The target is an outer membrane protein from Sphingomonadales, and the sequence used may be just one domain of it.

Target sequence: MKKALVASLVAMTVATPALAADFTGFRVAGTVGLADENFLGDDAFTYGVNVGYDRAYGNLIAGVTAEFQESGETGYGRDLSVAARLGTKVTDTAMVYGLVGYTNQGTEGYAGKLDGVRLGLGAEVAFNEQLFANVEYRYSNYERGAELHQTLVGLGVRF

The site spans several strands rich in aliphatic and aromatic side chains, their neighbouring loops and a helical stretch near the N-terminus. The binder is an 86-residue minibinder with three helices.

Starting binder: DNEKRMEMFISNLELVAEFVDEFTNNDNLTKKDRLRIAVKYGEKWLDKIEDYSPDMSEPANEYIKFLRKLLKKIKDKLDESDDDDQ

This is the structural model for those sequences.
Amino acid sequence: MKKALVASLVAMTVATPALAADFTGFRVAGTVGLADENFLGDDAFTYGVNVGYDRAYGNLIAGVTAEFQESGETGYGRDLSVAARLGTKVTDTAMVYGLVGYTNQGTEGYAGKLDGVRLGLGAEVAFNEQLFANVEYRYSNYERGAELHQTLVGLGVRF
Amino acid sequence: DNEKRMEMFISNLELVAEFVDEFTNNDNLTKKDRLRIAVKYGEKWLDKIEDYSPDMSEPANEYIKFLRKLLKKIKDKLDESDDDDQ
């Protein structure tokens, strides 16, 4: 499983010959943050990893992200998501973006899954051509009326 | 040059895969186990970032310092909880 996943991703990168300017290309990042759920009333610490791909069209940056996230709190199970990002450069090293995505909380196969929609806003700062940080605020609305507000910070590498 | 960048990319993907594998191949993880895994891989990630960019700018160094402080705070909280359990 692990080798097949890596081999598949390597094949995709070999098939993507061009690297674009600032804020473009494949990315891998880790994130941490706080989540506030309307059922618990307390913040929960969250953490995760994501991978993504961005292209630039002048100052406009469009991309997609896949994310795996966890929490130590019992009520915040695992969360898997995909999202589209659309942003604009505000300086040579900074961009702001919005996102829309789909999130799914899976179980071990014995209970239903909770699907949700996600909206977010964020900013990303490039420290150099590879290293970046971001901050993101996002809102997720799940089935059964569950709502999640998150504030996340991240550190990542572009390729 | 391209071979070196590909090796770095693969190394990062392998770290991500290891992280995800810790959560998906073990059904008996407690909340403390999950947080310890997160801290472990957070520190590994930061170590890898520093290896990539040994001469980082001051803003980047401050940001990484912030993240290490956060991970240490979580680790200290976990250690405090273990003492209470004993």

All structures and outcomes here are model predictions, and none has been checked by experiment. The starting binder has no reliable placement on the target. Each step mutates the working design, the best binder so far, and is judged against it.

## Step 1

What does F19Y+I49G, in helices 1 and 2, do to the starting binder?

Result: The pair is predicted to impair binding and is dropped. Tyrosine adds a hydroxyl, while glycine removes a hydrophobic side chain and tends to loosen helices. Neither version docks reliably, so contacts cannot explain the difference.

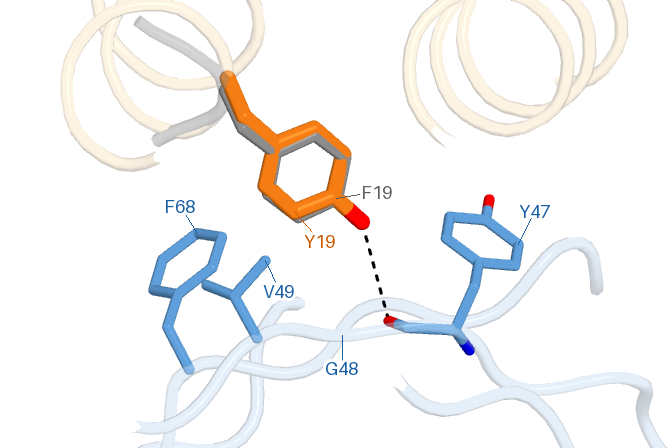
F19Y near target Tyr47, Gly48, Val49 and Phe68, with the old binder overlaid on the new pose; old side chains are gray, new ones orange and target residues blue. Here and below, any dashes link polar atoms that lie close in one sampled model; some don't hold up in repeat predictions, and the text doesn't count them.

## Step 2

How does the binder respond to M6I+V20H, both in helix 1?

Result: These mutations are expected to reduce affinity, and the starting binder stays. Position 6 gains a branched side chain and position 20 a polar ring, but with placement still uncertain, no contact accounts for the outcome.

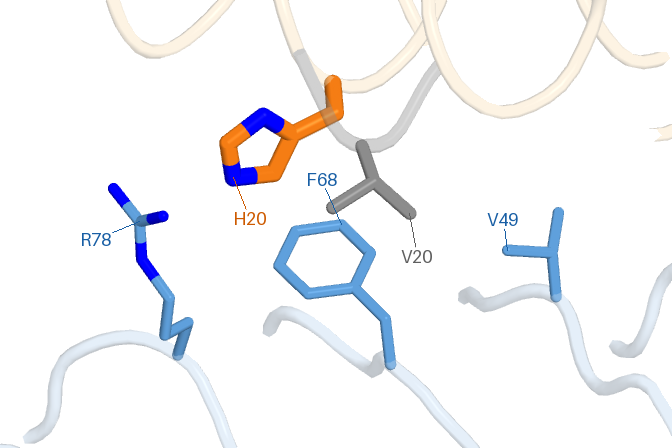
V20H with target Val49, Phe68 and Arg78.

## Step 3

What follows from Y52Q+I74K, in helices 2 and 3?

Result: The modelled interface improves, making this the working design. The binder now has a credible pose, in which Gln52 grazes target Val157 and Lys74 rests against target Phe45. Lysine can lay its hydrocarbon stem on a ring while keeping its charge exposed. Both mutations replace hydrophobic side chains with polar ones, which may discourage competing placements.

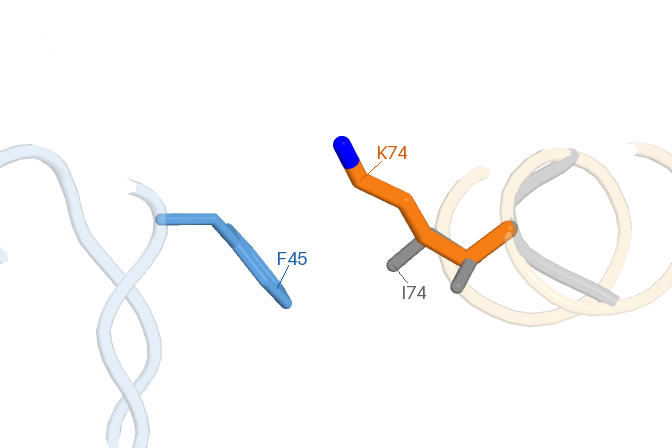
I74K beside target Phe45, with the old binder overlaid on the new pose.

## Step 4

What is the effect of V16F+K74T, in helices 1 and 3?

Result: The modelled interface deteriorates sharply, and the variant is discarded. Binder Val16 had fitted against target Val49, and Lys74 against target Phe45; now there is no dependable pose. Phenylalanine may be too bulky for the first spot, or threonine too short for the second.

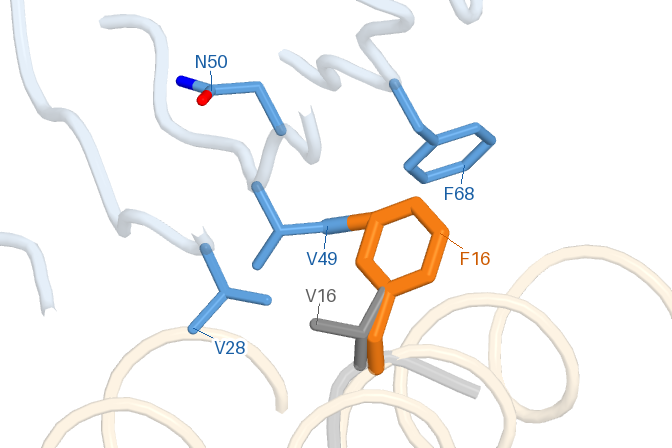
V16F among target Val28, Val49, Asn50 and Phe68.

## Step 5

How do R5K+M8L+I49V, in helices 1 and 2, fare together?

Result: They are expected to enhance affinity, and all are kept. Lys5 skims target Phe159 as arginine did, and Leu8 lies against that ring as methionine did. The smaller binder Val49 keeps target Leu131 and Leu155 but gives up Val157, while binder Pro59 gains target Met12. A subtle reseating may help, though these contacts offer no clear cause.

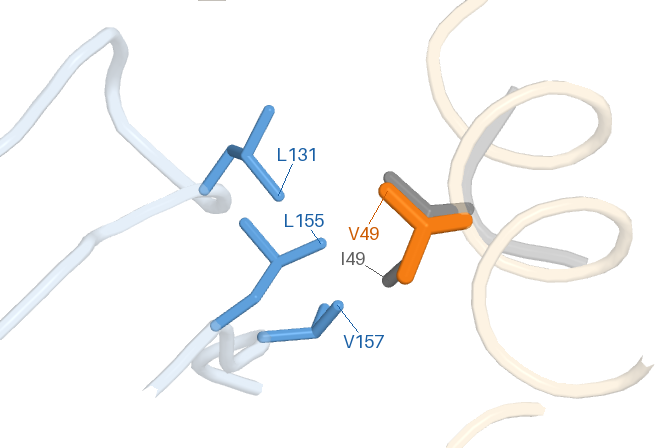
I49V with target Leu131, Leu155 and Val157.

## Step 6

What happens with S53Q+Y63F, in the loop after helix 2 and in helix 3?

Result: Binding is predicted to be impaired, so neither is kept. Where Ser53 only brushed target Asn128 and Gln130, glutamine hydrogen-bonds to both and touches Leu131. Binder Lys31 and Arg34 also gain contacts. Phe63 retains target Phe127, Ala133 and Leu155, but loses Met12 and Gly154, including the tyrosine's hydrogen bond to the Gly154 backbone. Losing that anchor plausibly outweighs the gains.

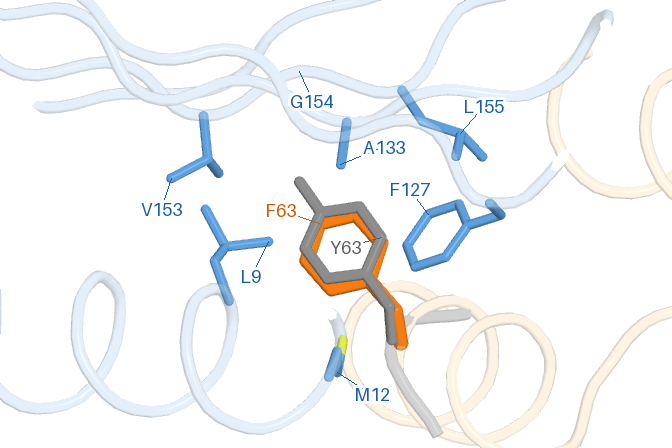
Y63F among target Leu9, Met12, Phe127, Ala133, Val153, Gly154 and Leu155.

## Step 7

What comes of A38L+P59F, in helices 2 and 3?

Result: The modelled interface deteriorates, and the working design stands. Leu38 adds target Phe45 to alanine's contact with Tyr47, but binder Leu35 loses Phe45. Phe59 meets target Phe127 instead of proline's partners, Met12 and Ala15. Despite some gains elsewhere, the extra bulk seems largely to trade one contact for another.

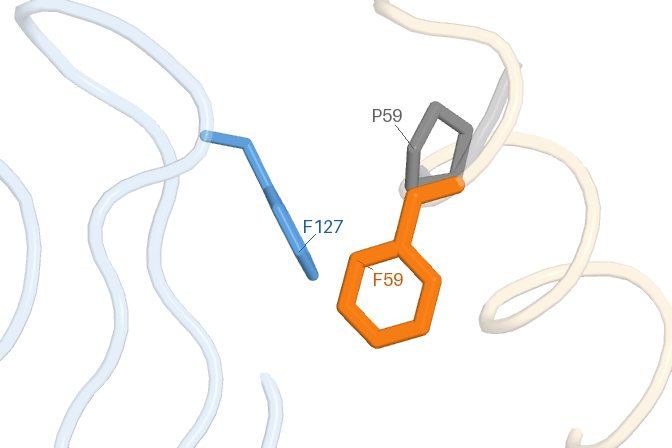
P59F beside target Phe127, with the old binder overlaid on the new pose.

## Step 8

How does W45Y+K74L, in helices 2 and 3, affect the complex?

Result: It is expected to reduce affinity greatly and is set aside. Binder Trp45 covered target Val28, Ala29, Gly156 and Val157 and hydrogen-bonded to the Leu155 backbone. Tyrosine bonds to the Val28 and Leu155 backbones but packs only against Leu155. Leu74 still meets target Phe45, though binder Leu35 no longer does. The smaller ring at position 45 is a likely cause, but the lost lysine may matter too.

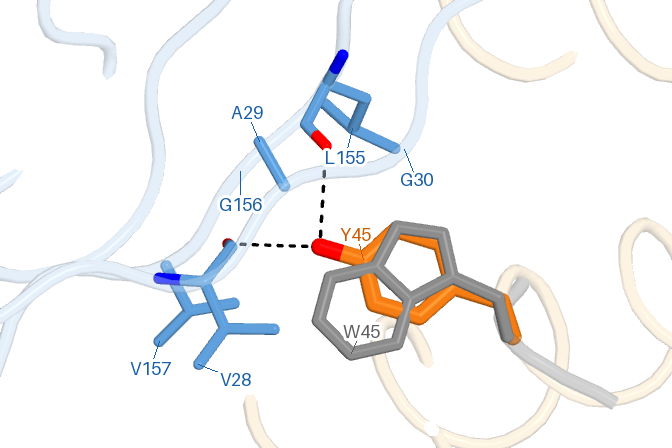
W45Y over target Val28, Ala29, Gly30, Leu155, Gly156 and Val157.

## Step 9

What does F19L+L46F+Y63K, one mutation in each helix, bring?

Result: The trio is predicted to impair binding severely and is dropped. No trustworthy pose remains. Binder Phe19 had covered target Gly48, Val49 and Phe68, Leu46 had just reached Leu155, and Tyr63 had occupied the patch around Phe127. Losing aromatic anchors and putting a charge into that hydrophobic patch could both contribute.

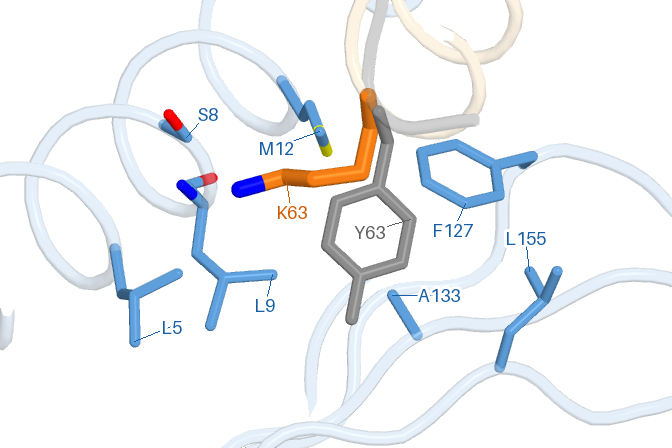
Y63K near target Leu5, Ser8, Leu9, Met12, Phe127, Ala133 and Leu155, with the variant overlaid on the earlier design's pose.

## Step 10

Where does W45F+A60G, in helices 2 and 3, lead?

Result: The modelled interface deteriorates markedly, so the working design is unchanged. The binder's new Phe45 touches target Ala29 and Leu155, but lacks tryptophan's wider coverage and the ring NH needed for its hydrogen bond. Gly60 hardly reaches target Phe127, where alanine had packed, and binder Pro59 loses target Ala15. Together with step 8, this suggests that position 45 benefits from tryptophan's breadth.

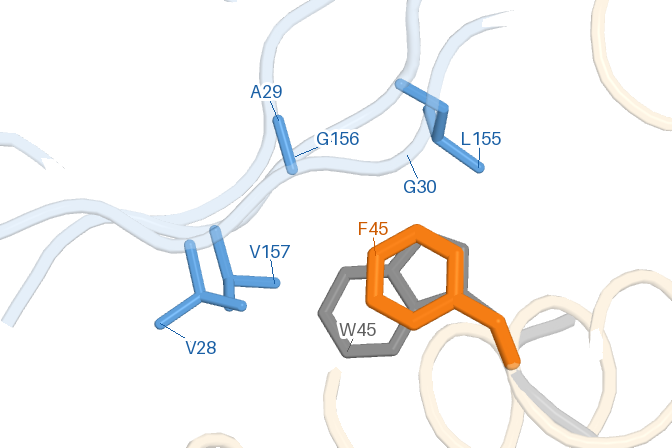
W45F over target Val28, Ala29, Gly30, Leu155, Gly156 and Val157.

## Step 11

What changes with F23L+S57T, in helix 1 and the loop before helix 3?

Result: The pair is predicted to improve binding and is carried forward. Leu23 keeps target Phe68 and Glu70 but releases Tyr47, which binder Phe19 picks up. Binder Thr24 reaches Phe68, and Lys31 hydrogen-bonds to the backbone of target Thr74, although Pro59 loses target Ala15. Thr57, like serine, only skims target Phe127. The smaller leucine may let its neighbours settle closer.

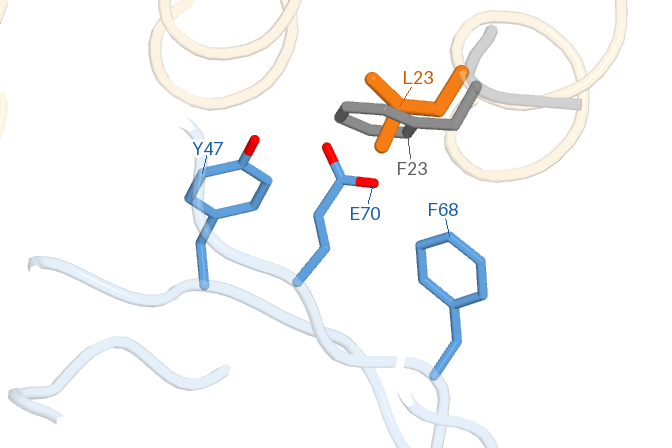
F23L with target Tyr47, Phe68 and Glu70.

## Step 12

How does helix 1 take L8F+N12A?

Result: The modelled interface improves, and both join the working design. Position 8 shifts from target Phe159 to Gln130 and Val157. Ala12 touches Val157, where asparagine met Val28 and Phe159. Binder Lys5 gains a salt bridge with target Glu129, plus packing and a backbone hydrogen bond with Gln130. Binder Leu13, Leu23 and Ile64 lose target Val51, Glu70 and Leu155, respectively. A large ring beside a small, nonpolar, helix-friendly residue may suit this hydrophobic surface better.

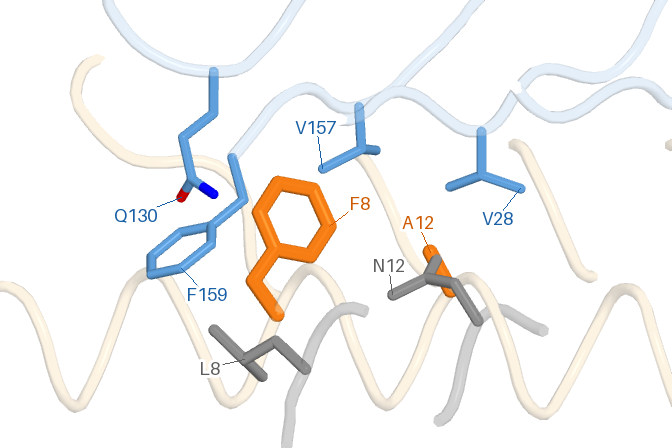
N12A and L8F with target Val28, Gln130, Val157 and Phe159.

## Step 13

What is the outcome of A12F+L23G+A38I, in helices 1 and 2?

Result: A steep reduction in affinity is expected, and the variant is discarded. Binder Ala12, Leu23 and Ala38 had met target Val157, Phe68 and Tyr47, respectively; the variant cannot be placed with confidence. Enlarging the alanines may crowd close-fitting spots, while glycine removes leucine's packing.

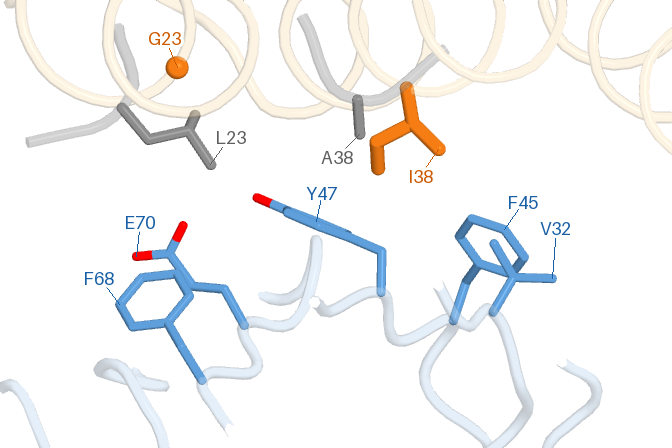
A38I and L23G near target Val32, Phe45, Tyr47, Phe68 and Glu70.

## Step 14

What does L70F+K72E do in helix 3?

Result: It is predicted to impair binding and is not kept. Phe70 meets target Val32 and Phe45 just as leucine did, and position 72 has no lasting target contact with either charge. The contacts leave this outcome unexplained.

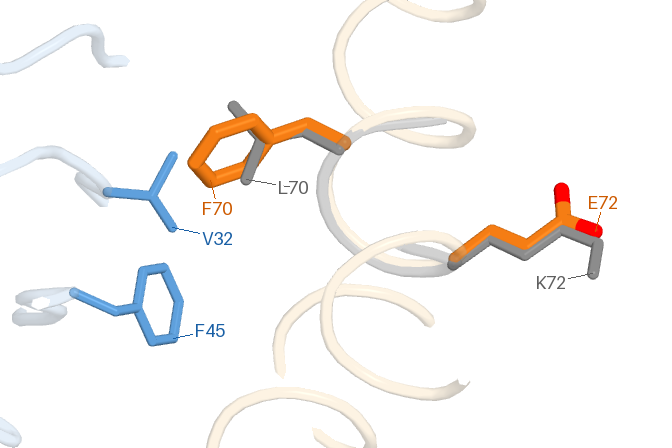
L70F and K72E, shown with target Val32 and Phe45.

## Step 15

How does the design fare with F19N+I64V, in helices 1 and 3?

Result: The modelled interface deteriorates greatly, and the pair is dropped. Binder Phe19 lay against target Tyr47 and Val49, whereas the small, polar asparagine merely grazes Val49. Position 64 stays at the fringe of target Leu155. Binder Leu23 loses target Phe68, and Leu70 trades target Val32 and Phe45 for Leu34. Removing the ring probably unsettles the surrounding interface.

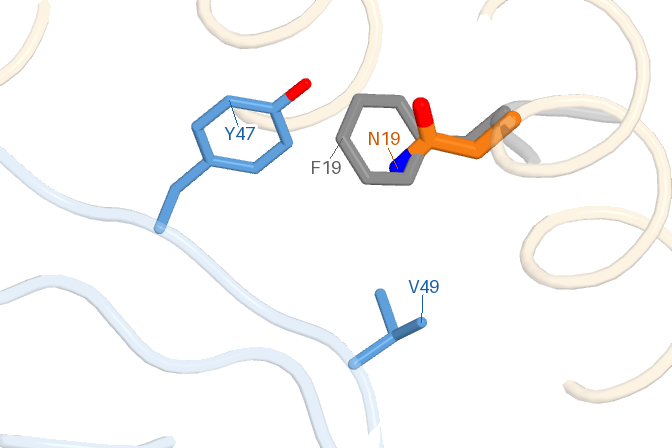
F19N with target Tyr47 and Val49.

## Step 16

What results from E43F+A60G, in helices 2 and 3?

Result: The modelled interface is about as good as before, so the working design stays. Position 43 has no persistent target contact either way. Gly60 loosens the contact with target Phe127, which binder Pro59 loses and Thr57 gains. Binder Phe8 exchanges target Gln130 for Leu131, which Ser53 also reaches. Glycine's tolerance here points to W45F as the main problem in step 10, although the backgrounds differ.

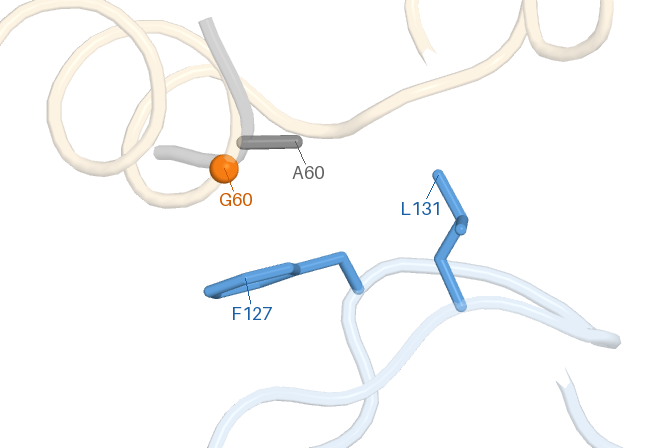
A60G near target Phe127 and Leu131.

## The best design

The best design comes from step 12 and carries R5K+M8F+N12A+F23L+I49V+Y52Q+S57T+I74K relative to the start. It has a confident modelled interface and is predicted to bind far better than the starting binder.

Final binder: DNEKKMEFFISALELVAEFVDELTNNDNLTKKDRLRIAVKYGEKWLDKVEDQSPDMTEPANEYIKFLRKLLKKKKDKLDESDDDDQ

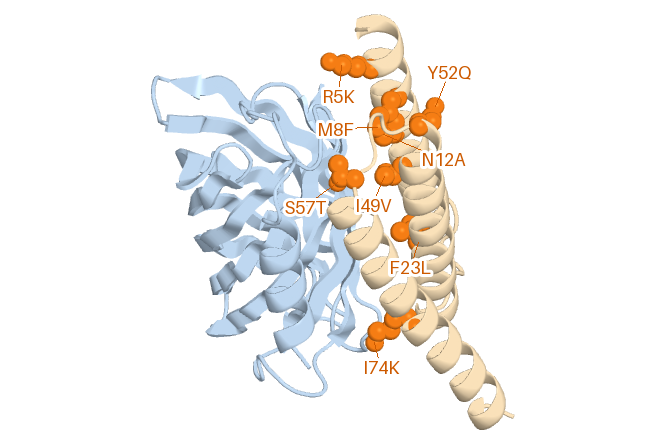
The whole final complex, with the target pale blue, the binder pale orange and side chains that differ from the start as orange spheres.

## What does this target want from a binder?

The predictions favor broad hydrophobic coverage of the strands, anchored by aromatic side chains. Binder Trp45 spans target Val28, Ala29 and Leu155, while Tyr63 sits among target Met12, Phe127, Ala133 and Leu155. Each also hydrogen-bonds to the target backbone. Binder Phe19 covers target Tyr47 and Val49, and Phe8 and Phe9 cover the area around target Val157.

Between these anchors, the models favor modest nonpolar residues: alanine at binder positions 12 and 38, valine at 16 and 49, and leucine at 23 and 70. Long charged side chains suit the edges, where binder Lys5, Lys31 and Arg34 pair with target Glu129, Glu108 and Glu70, and Lys74 rests on target Phe45.

The predictions argue against replacing Phe19, Trp45 or Tyr63, even with similar rings, and against adding bulk at 12, 16 or 38. Because every step combines mutations, these preferences for individual positions remain inferences.